Tuning a nanobody against a DUF1697 protein from Micrococcales

The binder covers a largely polar surface of this DUF1697 domain-containing protein, where several loops meet short stretches of strand and helix. Asparagines, serines and arginines line the site, with a few hydrophobic side chains among them. Every structure here is a model and every effect on binding an estimate, with nothing tested at the bench.

Target sequence: MTAYVALLFAVNVGGRSVPSTALRALSAELGFAGGRTVVNSGNLVVAAGSSGATSADDVGRLVRAGVAERFGVDATVAVLATERLAEVLEANPFTGTARETPARVQVLVGERDVDADGVARLAAEHAGPEEIAAAQGVLYVTYPDGIGRSRLTTTALARAAGTPVTGRNWNTVTRLLATAREVEAPGS

Starting nanobody: QVQLVESGGGLVQAGGSLRLSCAASERTFSDYNMGWFRQAPGKEREFVAAINWNGDDTDYADSVKGRFTISRDNNKNTISLQMNSLKPEDTAVYYCAAFDADVLHYTESAVEHWGQGTQVTVSS

Here is the predicted structure of the unmutated complex.
């Protein structure tokens, strides 16, 4: 069976709350199987189960609607099947940073593929120490001085990408892929 | 719901040390990045230090770097702030804070849960 990773945008900020325990319960109500969450940044891993979902897009629509109904939060949701997430991790151009300081690498994902030309233009124009690249329809950004000191905003990244994006650090995405593979394993 | 309770505040002479502790009430503590803020009388609350959920990355305000050390023990659901070489300027209420595991900027508006605060007073 195929697992899907659903990434909720901008939850648990500014007084909006989507607790992980409630998100897991919602997944079961929607008919998904094997629902798990990873950390507190709005990451749900499911198999289609009895939900009627037949694609990542179906998962996204069902999760977005359920989150709005249960929590009163209209959150954009990006969804990656396990194999797609594996391809994204393999394409990371910043492997040294990912190995040595994984918290300082972010993968940013949109509902649609990012505009590779827009990202390349931002990367060429950016004066700060952050490294920026696009591959496999997503963004990769390093934060060599730490995430709290960066002037590179999510707004600037979304503008370059041509779509809203949500970021997860390398520790989170690695755990997401491992969790998705566990959900796909026999007996899950 | 995460509840955060600080301890270890008090009165200390300049040059001295204190260790603050923050205990969390929930077993999901290890899902959060954690940190400390402080607020001096008449000033805005400011970032002091943060540590990510698995403990492999830390960040510090420039004013405390080299003097303060943040650490966490996920088995005990605690974080600590070791404060050395204290100065009168460090006098403040210190607040424990919980963040999204993928937080990009450790700002006050990014905090999901606050502790009640503990007073630290550094005398000349």
């Amino acid at each position: 069976m195929t697992a899907y990773v659903a990434l909720l945008f901008a939850v648990n900020v500014g007084g909006r709350s989507v607790p992980s325990t409630a998100l897991r319960a919602l997944s079961a109500e929607l008919g998904f199987a094997g629902g798990r969450t990873v950390v507190n940044s709005g990451n749900l891993v499911v198999a289609a189960g009895s939900s009627g979902a037949t694609s990542a897009d179906d998962v996204g629509r069902l999760v977005r609607a359920g989150v709005a109904e249960r929590f009163g939060v209209d959150a954009t949701v990006a969804v990656l099947a396990t194999e797609r997430l594996a391809e994204v991790l393999e394409a990371n151009p910043f492997t040294g940073t990912a190995r040595e300081t994984p918290a300082r690498v972010q993968v940013l994902v949109g509902e649609r593929d990012v505009d590779a030309d827009g990202v390349a233009r931002l990367a060429a124009e950016h004066a700060g120490p952050e490294e920026i690249a696009a591959a496999q329809g997503v963004l990769y950004v390093t934060y060599p001085d730490g995430i709290g000191r960066s002037r590179l905003t999510t707004t600037a990244l979304a503008r370059a990408a041509g779509t809203p994006v949500t970021g997860r650090n390398w520790n989170t995405v690695t755990r997401l892929l491992a969790t998705a593979r566990e959900v796909e394993a026999p007996g899950s | 719901q995460v509840q955060l309770v600080e301890s270890g505040g008090g009165l200390v002479q300049a040059g001295g040390s204190l260790r603050l502790s923050c205990a969390a009430s929930e077993r999901t503590f290890s899902d959060y990045n954690m940190g400390w803020f402080r607020q001096a009388p008449g000033k805005e609350r400011e970032f002091v230090a943060a540590i990510n959920w698995n403990g492999d990355d830390t960040d510090y305000a420039d004013s405390v770097k080299g003097r303060f050390t943040i650490s966490r023990d996920n088995n005990k659901n605690t974080i600590s702030l070791q404060m050395n070489s204290l100065k009168p300027e460090d006098t403040a209420v210190y607040y424990c804070a919980a963040f999204d595991a993928d937080v990009l900027h450790y700002t006050e508006s990014a905090v999901e849960h606050w502790g009640q605060g503990t007073q630290v007073t550094v005398s000349s």

Numbering runs sequentially along each chain, without an antibody scheme. At the outset, the nanobody's CDR3 lies across target N40, S41 and N169 and reaches I147, while CDR2 meets target V39, R104, R149 and N171. Each mutant is built on the best design so far, the incumbent, and judged against it.

Binding after N54D, in CDR2, is predicted to be far worse than that of the incumbent. The original asparagine only grazes target N171, and the aspartate mutant finds no reliable pose. So little contact cannot explain so large a drop, though an extra negative charge near the binder's own D56 and D57 may be unwelcome. The starting design stays.

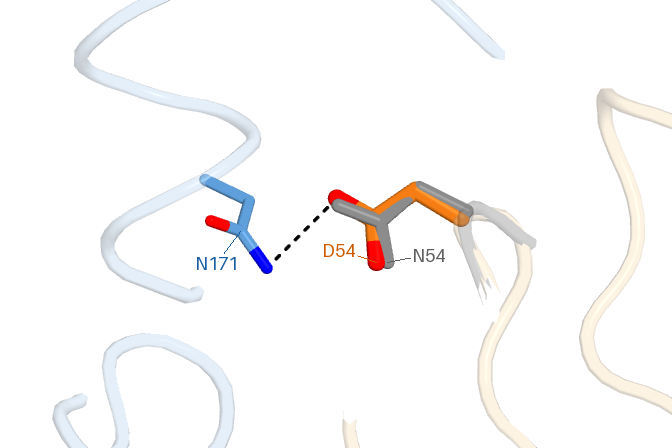
N54D beside target N171, with the old side chain in gray, the new one in orange and target residues in blue. In every panel, a dashed line is a polar contact in that particular model; the discussion ignores those that don't recur across predictions.

As a result of W53Y, next door, predicted affinity increases. The tryptophan rests on target V39 and N171. Tyrosine keeps the V39 contact and hydrogen bonds to both the side chain and backbone of target T172. Binder N54 also gains a hydrogen bond to N171, while binder E112 loses its packing on target N12. A ring tipped with a hydroxyl seems well suited to a spot where a hydrophobic side chain adjoins a polar helix. W53Y is carried forward.

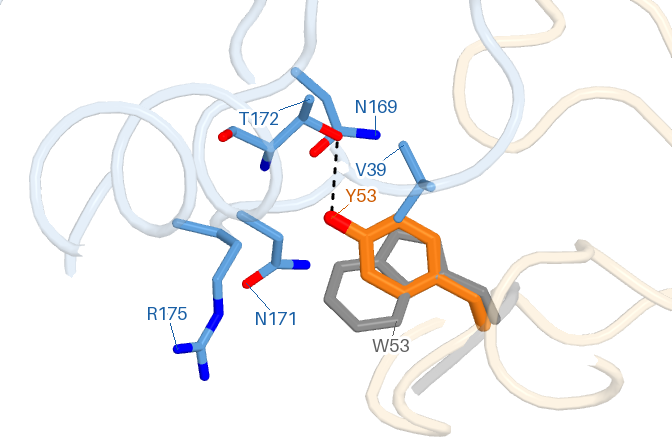
W53Y among target V39, N169, N171, T172 and R175.

With N54V, the binder likely ranks above the incumbent in affinity. Valine packs against target N171 in place of the asparagine's hydrogen bond. Binder D56 loses its bond to N171 too, and E112 settles back on target N12. Exposed hydrogen bonds compete with water and can be worth little, so this position may prefer a compact, uncharged contact, which also fits the aspartate result. N54V is kept.

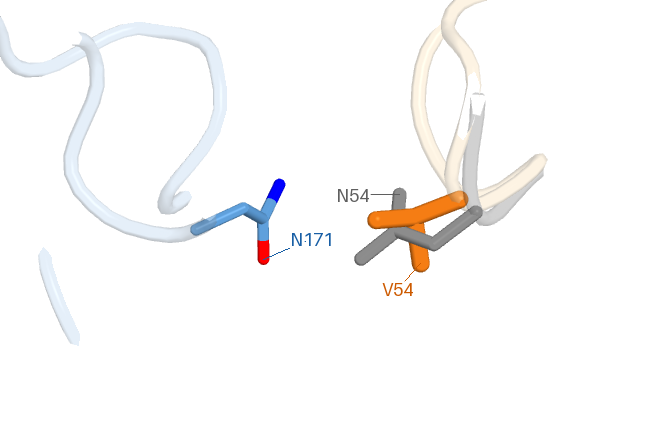
N54V against target N171.

Swapping in E112K, in CDR3, is expected to leave a weaker binder. Glutamate packs on target N12, whereas lysine merely brushes N12 and N40. Further along the loop, binder D102 and L104 lose contact with target Q106 and H105 leaves target S150, although L104 picks up target I147. The charge reversal appears to unsettle CDR3 well beyond the mutated site, and E112 stays.

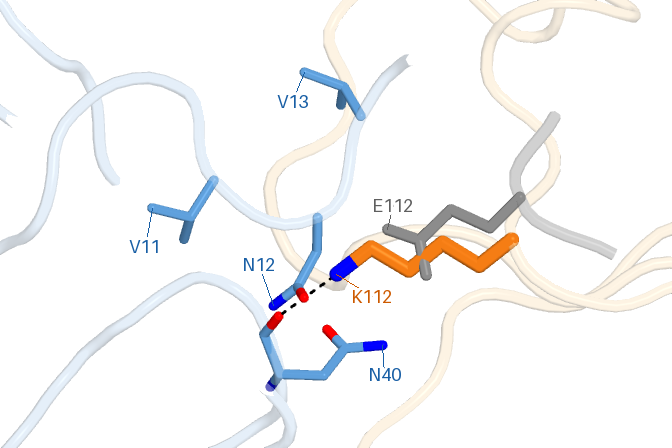
E112K near target V11, N12, V13 and N40.

Following L104S, also in CDR3, the binder is predicted to hold the target about as tightly as the incumbent does. Leucine packs on target Q106 and Y143, while the small serine only skims target I147 and T154. That packing evidently adds little in this background, or is offset by something the contacts don't show. The incumbent keeps its leucine.

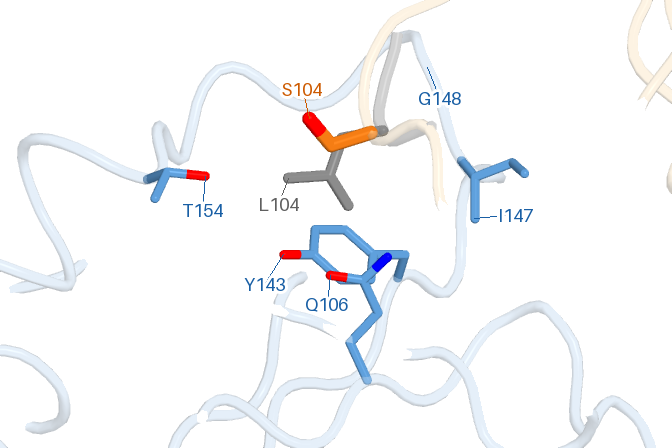
L104S with target Q106, Y143, I147, G148 and T154.

Modelled binding after D59T and E112L together is better than the incumbent's. In CDR2, D59 gives up a salt bridge to target R149 for a threonine that hardly reaches target I147. L112 packs on target N12 as the glutamate did. Binder D100 gains a hydrogen bond to N12, and L104 makes a backbone-to-backbone bond with target G148. Removing two acids may let the loops seat more closely, but neither mutation is tested alone, so the gain belongs to the pair. Both are carried forward.

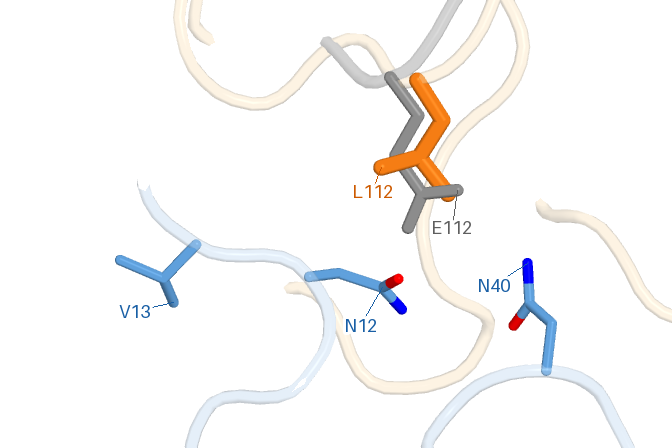
E112L beside target N12, V13 and N40.

As a result of Y106G and L112I, both in CDR3, computed affinity decreases sharply. Tyrosine packs on target I147, and glycine makes no lasting contact. Isoleucine still sits on target N12. Binder D100 loses its bond to N12, and both D100 and D102 lose packing on target S41. New contacts, from binder T58 to target R104 and binder V103 to I147, don't compensate. Trading a ring for flexible glycine could loosen the loop, though isoleucine's branching may contribute as well. Neither is kept.

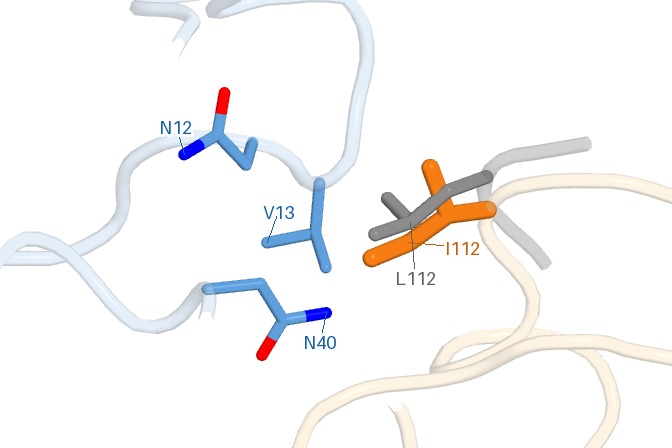
L112I beside target N12, V13 and N40.

With A101I and H105L, the binder is predicted to rank far below the incumbent. A101, in the middle of CDR3, touches target V39 while its backbone bonds to target N40 and N169. H105 by now only skirts target I147, G148 and S150. The mutant has no dependable pose. A backbone held that close probably leaves little room for isoleucine, but the pairing prevents a firm assignment. The incumbent stands.

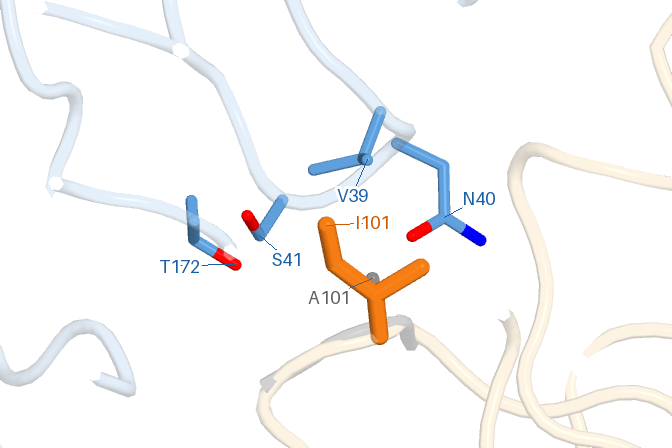
A101I laid onto the earlier design's pose, with target V39, N40, S41 and T172.

Swapping in D102N should, by the model, leave a much weaker binder. This CDR3 aspartate hydrogen bonds to target S41, N169 and T172, packs against R168, and has a backbone bond to Q106. Asparagine barely reaches target L8, G167 and R168. The pose shifts, bringing a few new contacts elsewhere but costing binder Y53 its bond to the T172 backbone and its packing on target R175. The two residues are nearly the same size, so the site probably needs the carboxylate, with its charge and two acceptor oxygens. D102 stays.

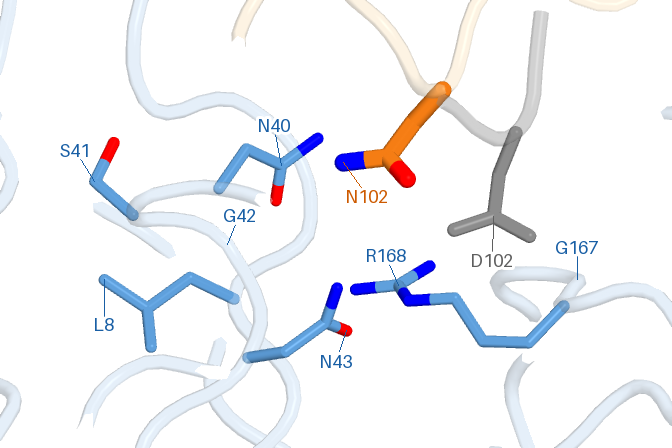
D102N with target L8, N40, S41, G42, N43, G167 and R168.

Following D31S and D102Y, the binder is expected to bind less tightly, and again the pose moves. In CDR1, D31 packs on target V39, whereas serine meets target V11 and bonds to N12 through its backbone. Tyrosine replaces the aspartate's network with packing on target V11, G42 and R168 and hydrogen bonds to N40 and N43. CDR1 gains further contacts, but binder Y53 and V54 lose several of theirs on the target helix. This fits a need for aspartate at 102, although the serine's share is unknown. Both are dropped.

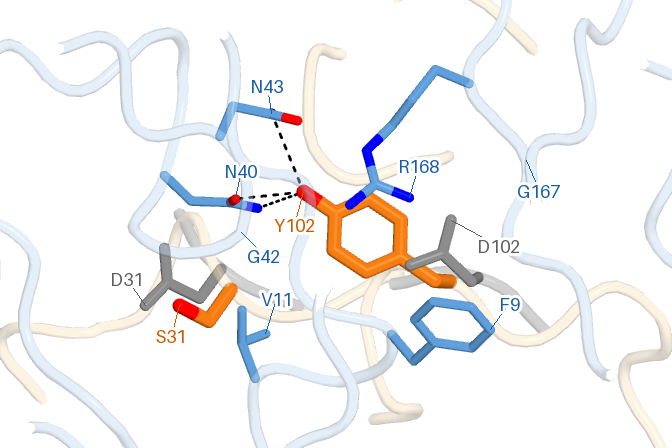
D102Y and D31S, with the old binder laid onto the new pose, near target V11, N40, G42, N43 and R168.

Predicted binding after N52L and D100N is far worse than the incumbent's. Leucine turns a glancing CDR2 contact with target A103 and N171 into packing on A103. Asparagine at 100 stays on target S41 but exchanges the aspartate's hold on N12 for a bond to the backbone of target V11. Binder A101 and D102 lose their backbone bonds to target N169 and Q106, and Y53 leaves target R175. Either mutation could be disturbing these neighbors, and neither is retained.

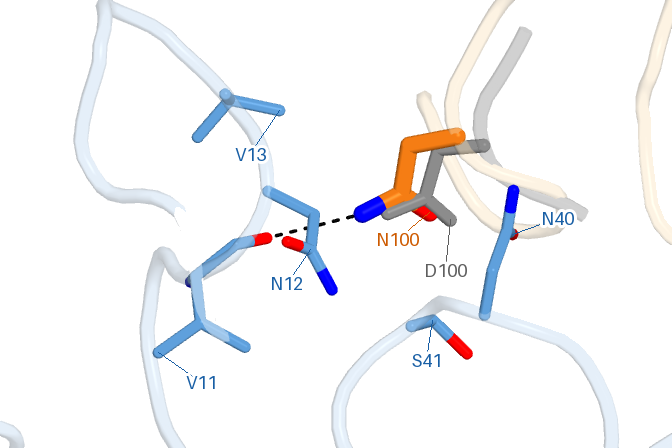
D100N among target V11, N12, V13, N40 and S41.

As a result of L112R, estimated affinity decreases. Arginine packs on target N12 as leucine does, and adds a hydrogen bond to the backbone of target N40. Binder D31 also gains a bond to N40, while D100 loses its bond to N12. Taken with the lysine mutant, this suggests that a long, positive side chain is a poor fit here even when it finds a partner. L112 remains.

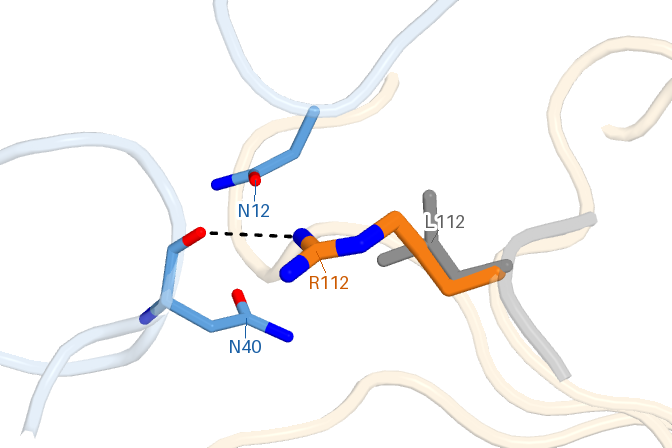
L112R next to target N12 and N40.

With H105W, the binder likely ranks alongside the incumbent in affinity. Where histidine makes only faint contact, tryptophan packs on target G148 and L152 and bonds to the backbone of S150. There is room for a large ring, but the contacts don't explain why filling it brings no benefit. Histidine stays.

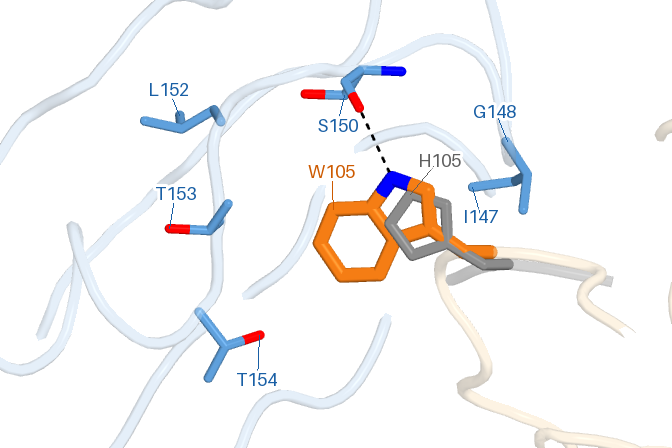
H105W with target I147, G148, S150, L152, T153 and T154.

Swapping in L104I and L112Q is predicted to leave an equally good binder. Isoleucine reproduces leucine's packing on target Q106 and Y143 and its backbone bond with G148. Glutamine still packs on target N12 and adds hydrogen bonds to the N12 backbone and to N40, while binder D100 loses its N12 bond. That bond therefore seems replaceable, and position 112 appears to tolerate a neutral polar residue. The incumbent is unchanged.

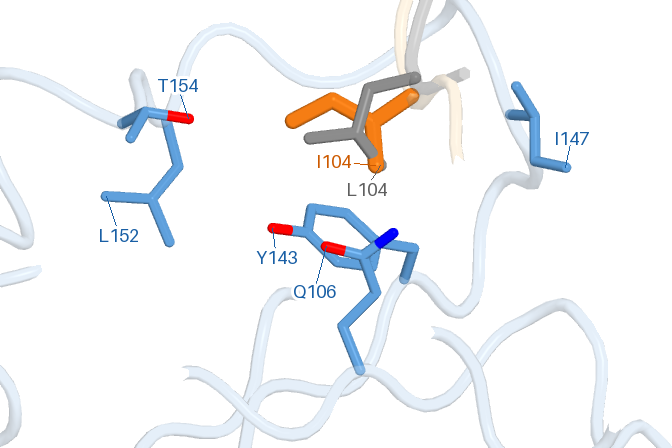
L104I with target Q106, Y143, I147, L152 and T154.

Following D100Y and A101P, the binder is expected to bind far less tightly. The original pair contacts target N12, V39, N40, S41 and N169, and the mutant yields no credible pose. Proline lacks a backbone NH and constrains the loop, while tyrosine is much bulkier than aspartate, so either could disrupt this close fit. Neither is kept.

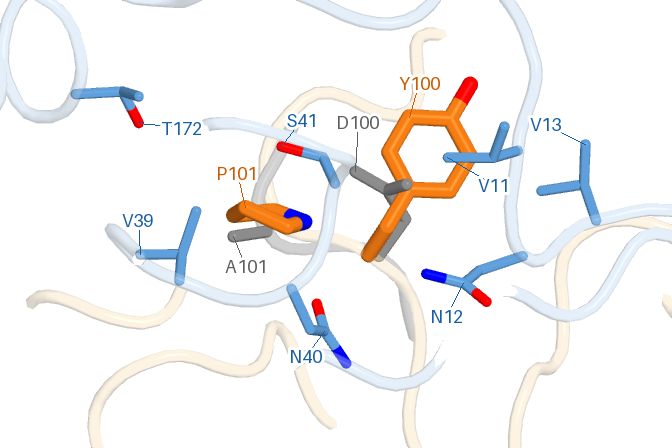
D100Y and A101P with target V11, N12, V13, V39, N40, S41 and T172.

The best design overall carries W53Y, N54V, D59T and E112L. Its predicted binding is far better than the starting nanobody's, and its interface is modelled with confidence.

Final nanobody: QVQLVESGGGLVQAGGSLRLSCAASERTFSDYNMGWFRQAPGKEREFVAAINYVGDDTTYADSVKGRFTISRDNNKNTISLQMNSLKPEDTAVYYCAAFDADVLHYTESAVLHWGQGTQVTVSS

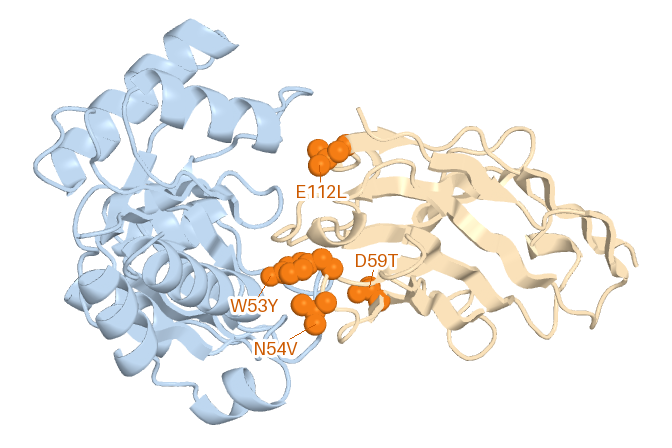
The whole final complex, with the target in pale blue, the binder in pale orange and the side chains that differ from the start as orange spheres.

For this target, the predictions favor a CDR3 anchored by aspartate at 102, bonding to target S41, N169 and T172. They favor keeping D100 and the small A101 beside it, and Y106 on target I147, though those three are only changed in double mutants. In CDR2 they favor tyrosine at 53, bridging target V39 and T172, and a compact nonpolar residue at 54 against N171. Binder D57 and D62 keep salt bridges to target R104 and R149, while the one from position 59 looks dispensable. Position 112 appears best with an uncharged side chain on target N12, and 104 and 105 allow some variety. The changes to avoid are an acid at 54, a positive charge at 112, loss of the carboxylate at 102 and, more tentatively, bulk or proline at 100 and 101 or glycine at 106.